User: Here are a target protein and an 84-residue minibinder.

Target, an ASCH domain-containing protein from Actinomycetes: MDDRARSPEPHVVDAFWADARVRSGLAGEEIYQGRSSAAALCPPAWAFGDSRRMADELCRLVLDGTKTATAGAWWEFGDEPLPDAGELSIVCDGDGRPRALLRLTRVRRVRFDEVDAEHARAEGEGDRSLESWRRDHQAFFERIDDGEHPFRPDMEVVLQEFEVLARA

Starting binder: MSERYRLYYEDGKLRFRFYFSDDKARYVEAFRKGGQRYRLEAELDDGRLTVTATNENYGSYVQFVYPDPRRIDLEKAFRYLRRR

Predicted complex (target, then binder):
């Protein structure tokens, strides 16, 4: 069984975006703010985790309101500025179906060992405890390690809080 | 018409550029960054440019629709490839 999340068909993403921008009020907000049609570009589409099952599971948590945050490893950002609050994206399930339009509300760069219980609860995984968050995220970062960025408790992570603007 | 592309660095950022005039075009390129393998797929189909970046080691992806090739920033794409 192929355990990798499938990427979406572009036309499905485009159709989701066209509908979501209207339902979320972004189309009206864009006109009010004087933005051009170029500013209404489709946000990037992606899926959580490193497997189809994880993508489905975490997407479900977003859709039911349990998961309002995500975390990524510092090396994925290199020397680039962190993403800004207001940045949009489309999260898909494990079959590549767009499911939610997300807007970032807060972005922080912190040490892994300094992530607090409030963030662990916002990620919404497992029993939502800090202990489970640390165990599960260490295991995740160790699985995606490319041999150049071994996990360290004092490594930095990028915490991203978000809100759901529209659902499929 | 054949489509040509080039990976290059601009202001320290890895970018690519299409060289094509019109019509449908498709290409696939594998490259390495940070010790990992990536697959870039780009498709132009009558006013829609789709770029999908996949981490071949872990199977994560990000897809952009209608990006300006000169403004595509692959470093930003990597931000989506390993989220939990």
């Amino acid at each position: 069984m192929d355990d990798r999340a499938r990427s979406p068909e572009p036309h499905v993403v485009d159709a989701f975006w066209a509908d979501a921008r209207v339902r979320s009020g972004l189309a009206g907000e864009e006109i009010y703010q004087g933005r051009s049609s170029a500013a209404a570009l489709c946000p990037p589409a992606w899926a959580f985790g490193d497997s189809r099952r994880m993508a489905d599971e975490l997407c479900r948590l977003v859709l039911d309101g349990t998961k309002t945050a995500t975390a990524g490893a510092w090396w994925e950002f290199g020397d680039e500025p962190l993403p800004d609050a207001g940045e949009l994206s489309i999260v898909c399930d494990g079959d590549g179906r767009p499911r939610a339009l997300l807007r970032l509300t807060r972005v922080r760069r912190v040490r892994f060992d300094e992530v607090d219980a409030e963030h662990a609860r916002a990620e919404g995984e497992g029993d939502r405890s800090l202990e489970s968050w640390r165990r599960d995220h260490q295991a995740f970062f160790e699985r995606i390690d490319d041999g150049e960025h071994p996990f360290r408790p004092d490594m930095e992570v990028v915490l991203q809080e978000f809100e759901v603007l529209a659902r499929a | 018409m054949s489509e040509r592309y080039r990976l290059y660095y601009e202001d320290g950022k890895l970018r690519f550029r299409f060289y094509f005039s019109d019509d449908k075009a498709r290409y696939v390129e594998a490259f390495r960054k940070g010790g990992q393998r990536y697959r870039l797929e780009a498709e132009l189909d009558d006013g829609r440019l789709t770029v999908t970046a996949t981490n071949e080691n872990y199977g994560s992806y990000v897809q952009f629709v209608y990006p300006d090739p000169r403004r595509i920033d692959l470093e930003k794409a990597f931000r989506y490839l390993r989220r939990r």

Where do they meet?

Reply: The binder lies across the target's N-terminal stretch from Arg4 to Asp14, its loop around Trp46, and an acidic patch that includes Glu76 and Glu80. The binder's tail reaches toward the target's Glu125 and Phe140. All structures and effects on binding here are computed estimates, not measurements.

User: The first trial is R84W, at the binder's C-terminus. What happens?

Reply: It is computed to be neutral, so the parent sequence, meaning the best design so far, stays. Arg84 forms a salt bridge with target Glu125 and rests against Met54, His137 and Phe140. Trp84 finds no lasting contact, and the binder shifts. Its Arg82 picks up a salt bridge with target Glu80, which may offset the loss.

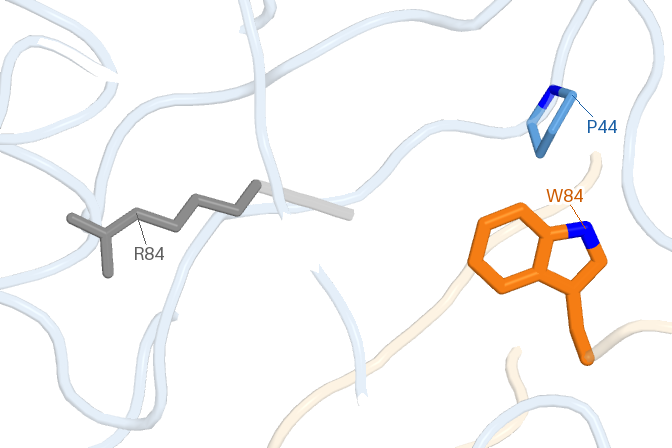
R84W near target Pro44, with the old binder overlaid on the new pose, the old side chain gray, the new one orange and target residues blue. Each close-up shows one of several predicted models, with close polar atoms joined by dashes; the discussion ignores those that don't recur across predictions.

User: What about Y61I, in the binder's sixth strand?

Reply: That edit is computed to be unfavorable. Tyr61 lies against the target's Arg6, Ser7, Pro8, Trp46 and Ala47, whereas isoleucine reaches only Ser7. A broad ring probably bridges these two target segments better than a short, branched side chain.

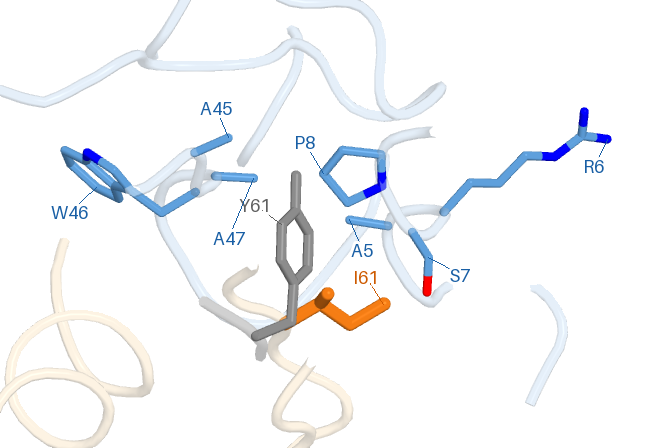
Y61I with target Ala5 to Pro8 and Ala45 to Ala47.

User: And K13R, in the second strand?

Reply: It is computed to be favorable and enters the parent sequence. Arginine keeps the lysine's salt bridge to target Glu80 and also packs against that residue. Its wide, flat guanidinium group likely offers more surface with the same charge.

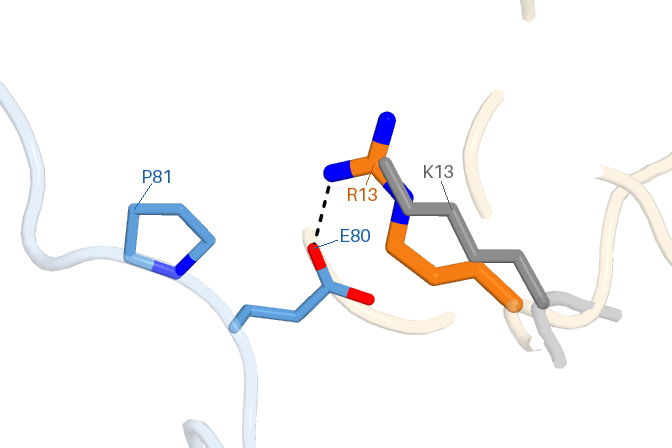
K13R with target Glu80 and Pro81.

User: How do E56D, R79L and R82E fare together?

Reply: They are computed to be strongly unfavorable, with no reliable placement of the binder. In the parent sequence, Arg79 and Arg82 pair with the target's Glu87 and Glu76, and Glu56 has a backbone hydrogen bond to target Arg4. Removing positive charge and adding an acid beside an acidic surface is a plausible cause, though no edit is isolated.

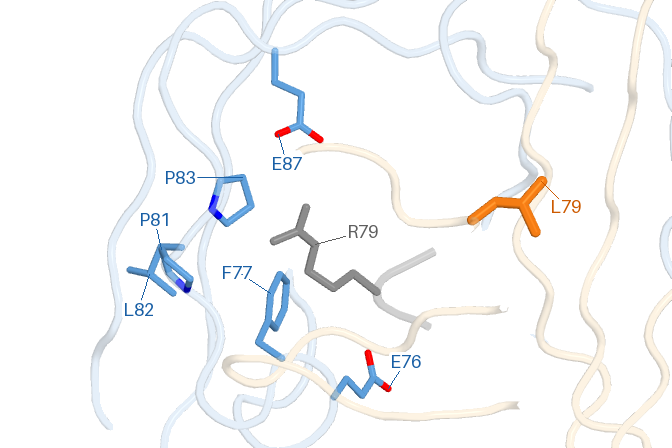
R79L overlaid on the earlier pose, near target Phe77, Pro83 and Glu87.

User: Take Y61F, Q63F, Y66F and R83P.

Reply: This set is computed to be unfavorable, and the pose moves. Phe61 keeps the ring's packing but lacks the tyrosine's hydrogen bond to the backbone of target Arg6. Phe63 trades a hydrogen bond to target Pro8 for nonpolar contacts, and Phe66 leaves target Asp14. Pro83 gives up the target's Trp46, Gly49 and Gln160 for Gly72, Glu76 and Phe77. Any of these could contribute.

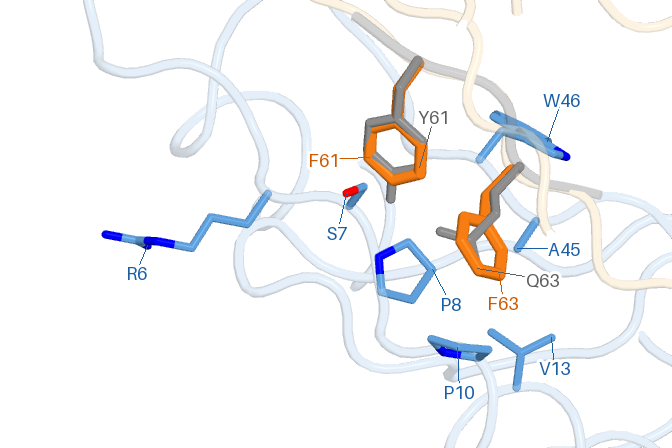
Y61F and Q63F with target Arg6, Pro8, Pro10, Val13 and Trp46.

User: What do E56Q, Q63R, F78L and R83H do?

Reply: The combination is computed to be very unfavorable. Arg63 gains a salt bridge with target Asp14 but loses Pro8, while the binder's Arg48 comes away from target Pro10 and His11. Gln56, Leu78 and His83 largely retain their predecessors' contacts, so the size of the drop is hard to explain.

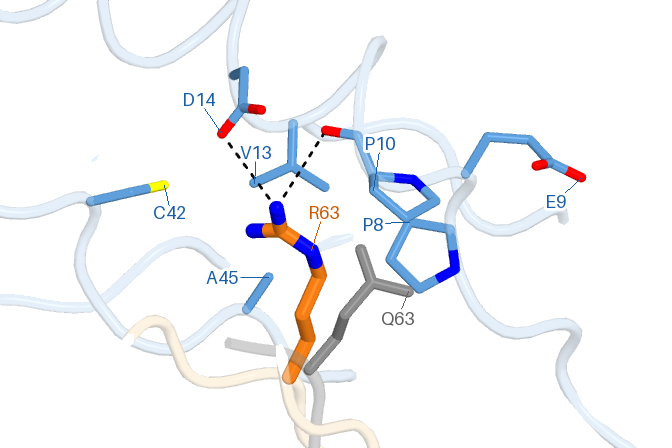
Q63R with target Pro8, Pro10, Val13 and Asp14.

User: What comes of T50S, P67R, R82S and R83L?

Reply: Together they are computed to be favorable, and all are carried forward. Arg67 makes a salt bridge with target Asp14, where proline had no stable contact, and Ser50 stays on target Pro10. Ser82 gives up the salt bridge to target Glu76 but hydrogen-bonds to the backbone of Ala73. Leu83 loses target Gln160 while keeping Trp46 and the backbone bond to Gly49. The new charge pair may help, but the credit belongs to the group.

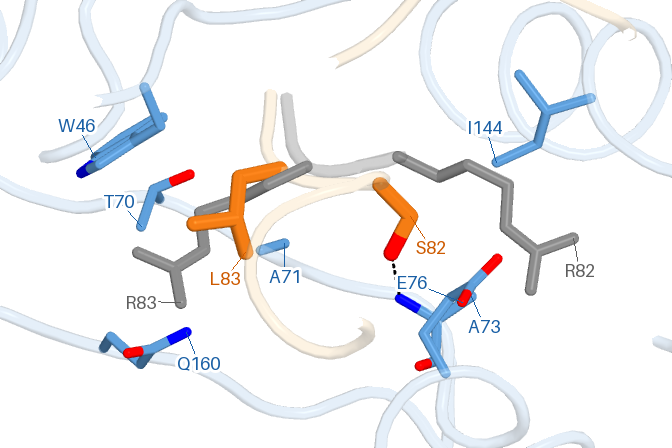
R83L and R82S with target Trp46, Ala73, Glu76 and Gln160.

User: How does Y38N compare, in the fourth strand?

Reply: It is computed to be unfavorable. Tyr38 only grazes target Glu76, and asparagine makes no consistent contact. That small change explains little, although the ring might support the binder's own fold.

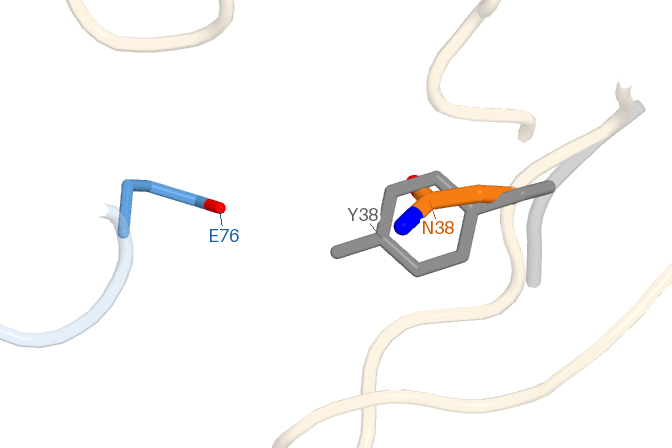
Y38N with target Glu76.

User: Suppose the edits are Y38D, F64R, E75Q and K76P.

Reply: The effect is computed to be highly unfavorable. Position 64 loses its packing on target Pro44, position 75 leaves target Glu80, and Asp38 holds nothing. The binder shifts, breaking Arg13's salt bridge to target Glu80. Pro76 falls in the binder's helix and could distort it, but the causes cannot be separated.

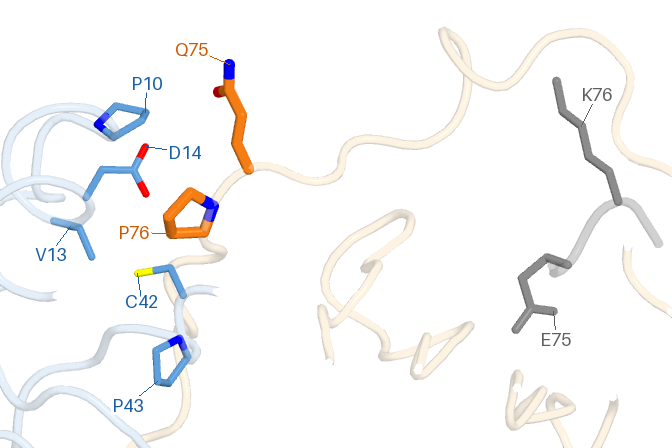
K76P and E75Q near target Pro10, Val13 and Asp14, with the old binder overlaid on the new pose.

User: What about L83P by itself?

Reply: Proline there is computed to be unfavorable. It keeps the leucine's contacts with target Trp46 and Gly49, but other binder residues let go: Ser60 of target Gly49, Val62 of Trp46, and Ser82 of Ala73. Its rigid backbone may change how the tail settles.

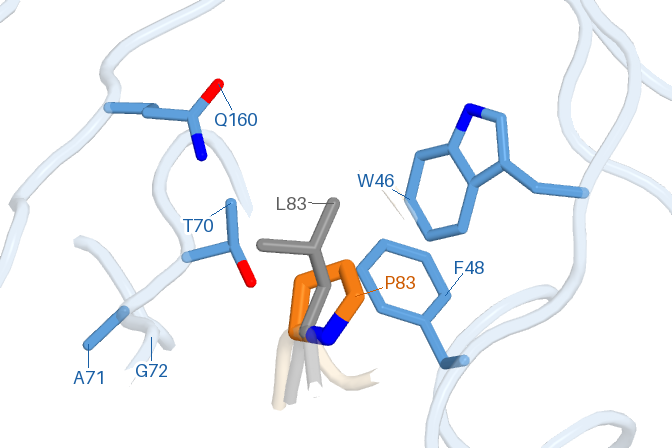
L83P with target Trp46, Thr70, Gly72 and Gln160.

User: And R84F?

Reply: This edit is computed to be unfavorable. Phenylalanine occupies the same pocket, keeps the backbone bonds to the target's Lys67, Thr70 and Ala71, and even reaches Leu58. It loses the salt bridge to target Glu125 and a hydrogen bond to Asp136. Burying a ring beside an unpaired acid may be the cost, which would fit the neutral result for tryptophan, since that residue leaves the pocket.

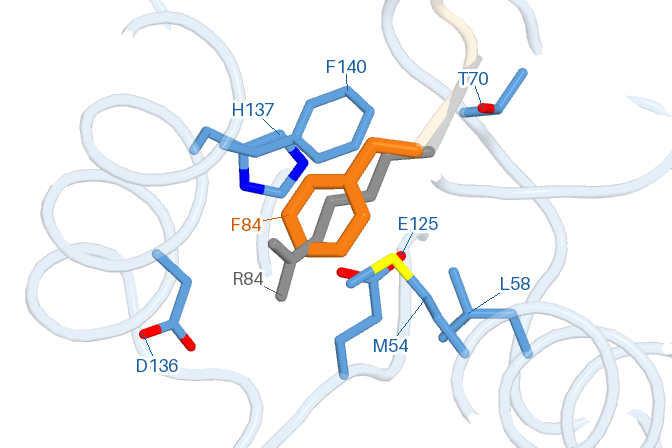
R84F with target Met54, Leu58, Glu125, Asp136 and Phe140.

User: Where do E56Q, G59D and L83T lead?

Reply: They are computed to be sharply unfavorable, and no trustworthy pose emerges. Threonine offers less nonpolar surface than the leucine that lies on target Trp46. Aspartate replaces a flexible glycine near target Arg4 and Ala5, and might strain the binder there. Those are guesses, and Gln56's share is unknown.

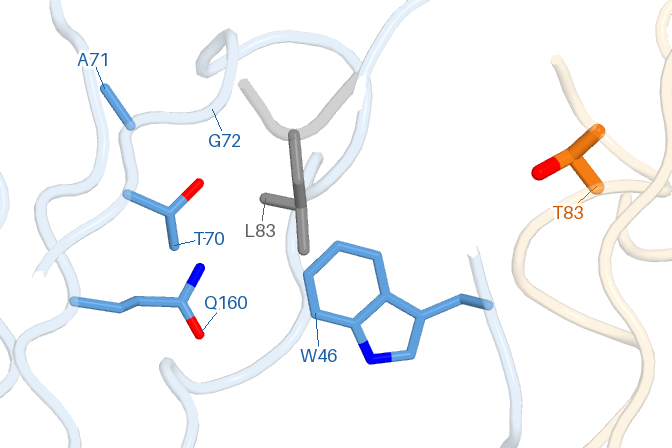
L83T overlaid on the earlier pose, near target Trp46, Thr70 and Gln160.

User: Consider G35T, E56Q and V62L.

Reply: This trial is computed to be strongly unfavorable, despite added contacts. Thr35 hydrogen-bonds to the backbone of target Asp146, Leu62 adds target Pro44 to Trp46, and Gln56 keeps the bond to target Arg4. Elsewhere, the binder's Tyr58 and Ser60 lose hydrogen bonds to target Glu76 and Gly49. E56Q recurs in poorly faring sets, but always with other edits, so its role is uncertain.

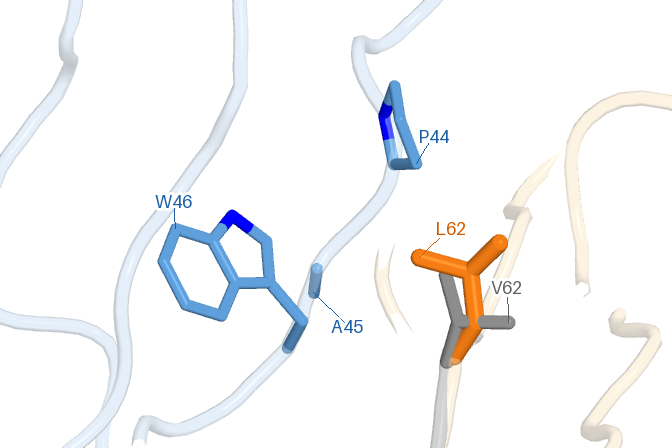
V62L with target Pro44, Ala45 and Trp46.

User: What does F78R do in the binder's helix?

Reply: It is computed to be unfavorable. Phe78 rests on target Glu76, yet arginine forms no lasting pair with that acid. The pose shifts, and binder Ser60 and Val62 lose target Gly49 and Trp46. A nonpolar side chain may help hold the helix in place.

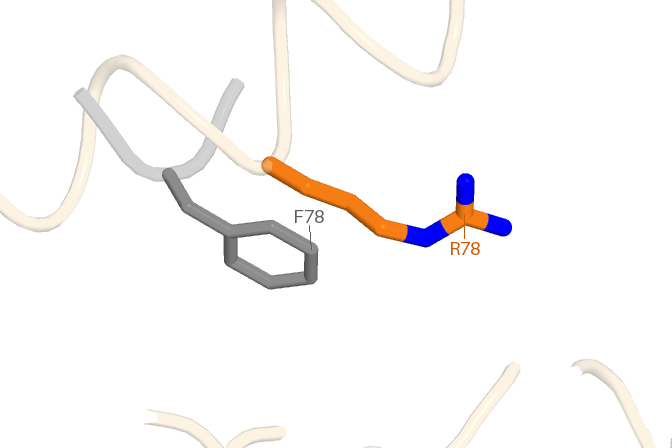
F78R with the old binder overlaid on the new pose and no target residue near enough to draw.

User: How about G35Y, G59K, Q63L and F78L?

Reply: Their joint effect is computed to be very unfavorable, leaving the binder's position unresolved. Leu63 cannot make the glutamine's side-chain hydrogen bond to target Pro8, and Leu78 removes the ring beside target Glu76. Bulky replacements for the glycines could also disturb the fold.

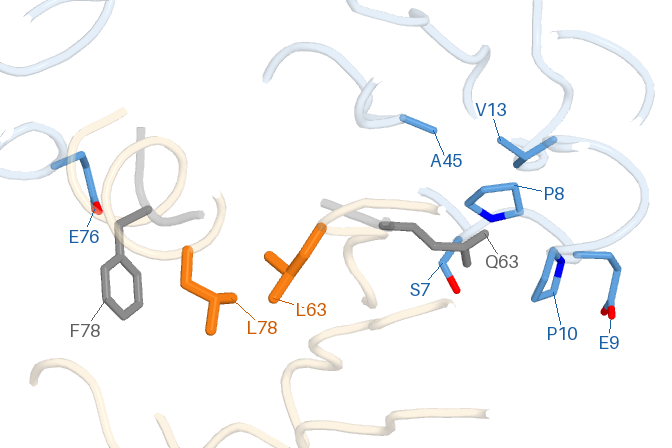
Q63L and F78L overlaid on the earlier pose, near target Pro8, Pro10, Ala45 and Glu76.

User: What is the result of T52V, E75L and Y80R?

Reply: These are computed to be highly unfavorable, with no dependable pose. In the parent sequence, Thr52 brushes target Ser7, Glu75 lies against target Glu80, and Tyr80 covers target Pro44 and Trp46. Putting a charge on that nonpolar patch is a likely problem, though it is not tested alone.

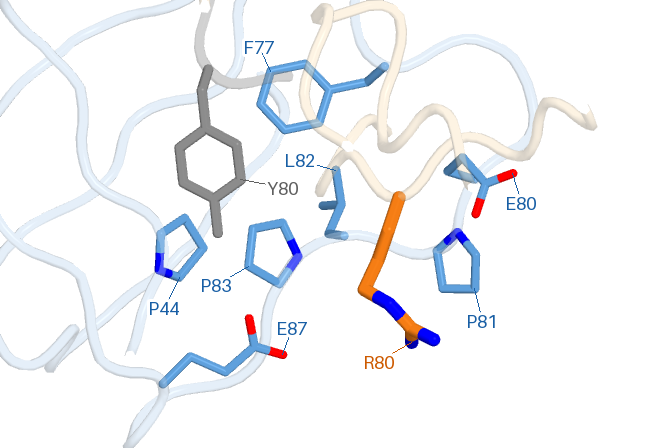
Y80R overlaid on the earlier pose, near target Pro44, Phe77 and Glu87.

User: And Y61S, Q63L and Y66V?

Reply: The set is computed to be strongly unfavorable. Ser61 replaces the ring's broad packing with a hydrogen bond to target Ser7. Leu63 touches target Pro8 but no longer hydrogen-bonds to it, and Val66 only skims target Ala40 and Leu41. The binder moves, and its Arg13 loses the salt bridge to target Glu80. Losing the ring plausibly contributes, given Y61I.

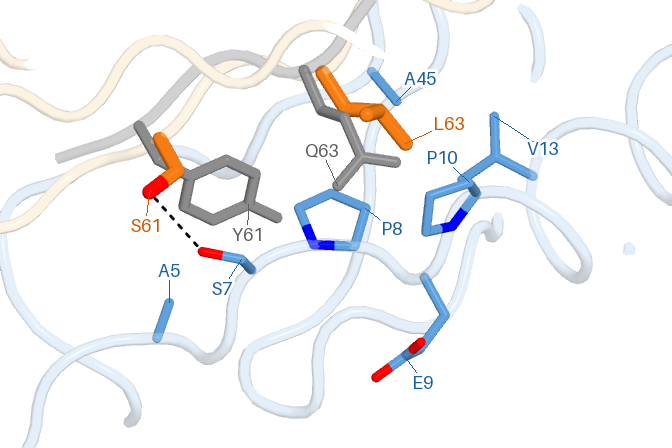
Q63L and Y61S with target Ser7, Pro8, Pro10 and Val13.

User: What happens with Q36R, N57R and Y58T?

Reply: They are computed to be favorable and join the parent sequence. Arg36 leaves the target's Ile144 and Asp146 to contact Trp75 and form a salt bridge with Glu148. Arg57 keeps the backbone bond to target Arg4 and adds hydrogen bonds to the backbones of Arg143 and Asp145. Thr58 stays on target Asp50 and Ile144 but loses the bond to Glu76. Long, positive side chains seem to suit this acidic loop, though no edit is isolated.

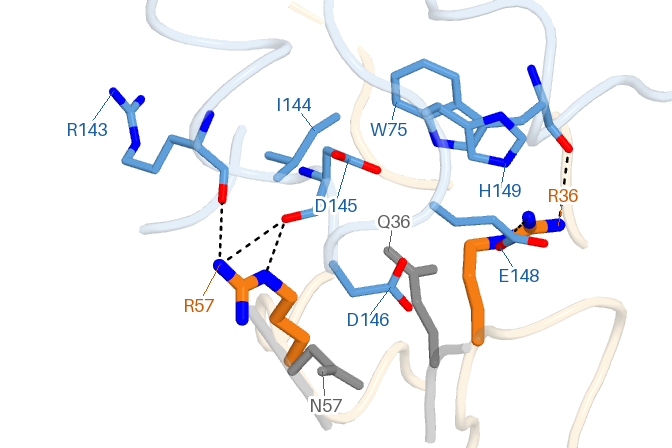
Q36R and N57R with target Trp75, Arg143, Asp145, Asp146 and Glu148.

User: Which design is best overall?

Reply: The one carrying K13R, Q36R, T50S, N57R, Y58T, P67R, R82S and R83L. Its interface is confidently modelled, and it is computed to be far more favorable than the start.

Final binder: MSERYRLYYEDGRLRFRFYFSDDKARYVEAFRKGGRRYRLEAELDDGRLSVTATNERTGSYVQFVYRDPRRIDLEKAFRYLSLR

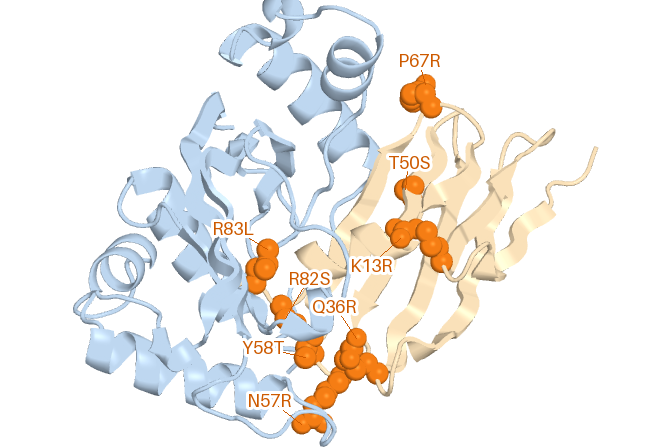
The final complex, with the target pale blue, the binder pale orange and side chains that differ from the start as orange spheres.

User: So what does this target want from a binder?

Reply: The predictions favor arginines that reach its acids: binder position 13 to target Glu80, 48 and 67 to Asp14, 36 to Glu148, 79 to Glu87 and 84 to Glu125, with 57 along the loop at Asp145. Single edits support 13 and, less firmly, 84. The rest are inferred from contacts or grouped edits.

Around the target's Pro8, Pro44 and Trp46, they favor a broad ring at binder position 61, nonpolar packing from Phe64, Tyr80 and Leu83, and a hydrogen-bonding glutamine at 63. The binder's Tyr38 and Phe78 are also worth keeping.

They disfavor shrinking position 61, proline at 83, arginine at 78 and phenylalanine at 84. Sets that replace the binder's Gly35, Glu56 or Gly59 also fare poorly, although the responsible edits remain uncertain.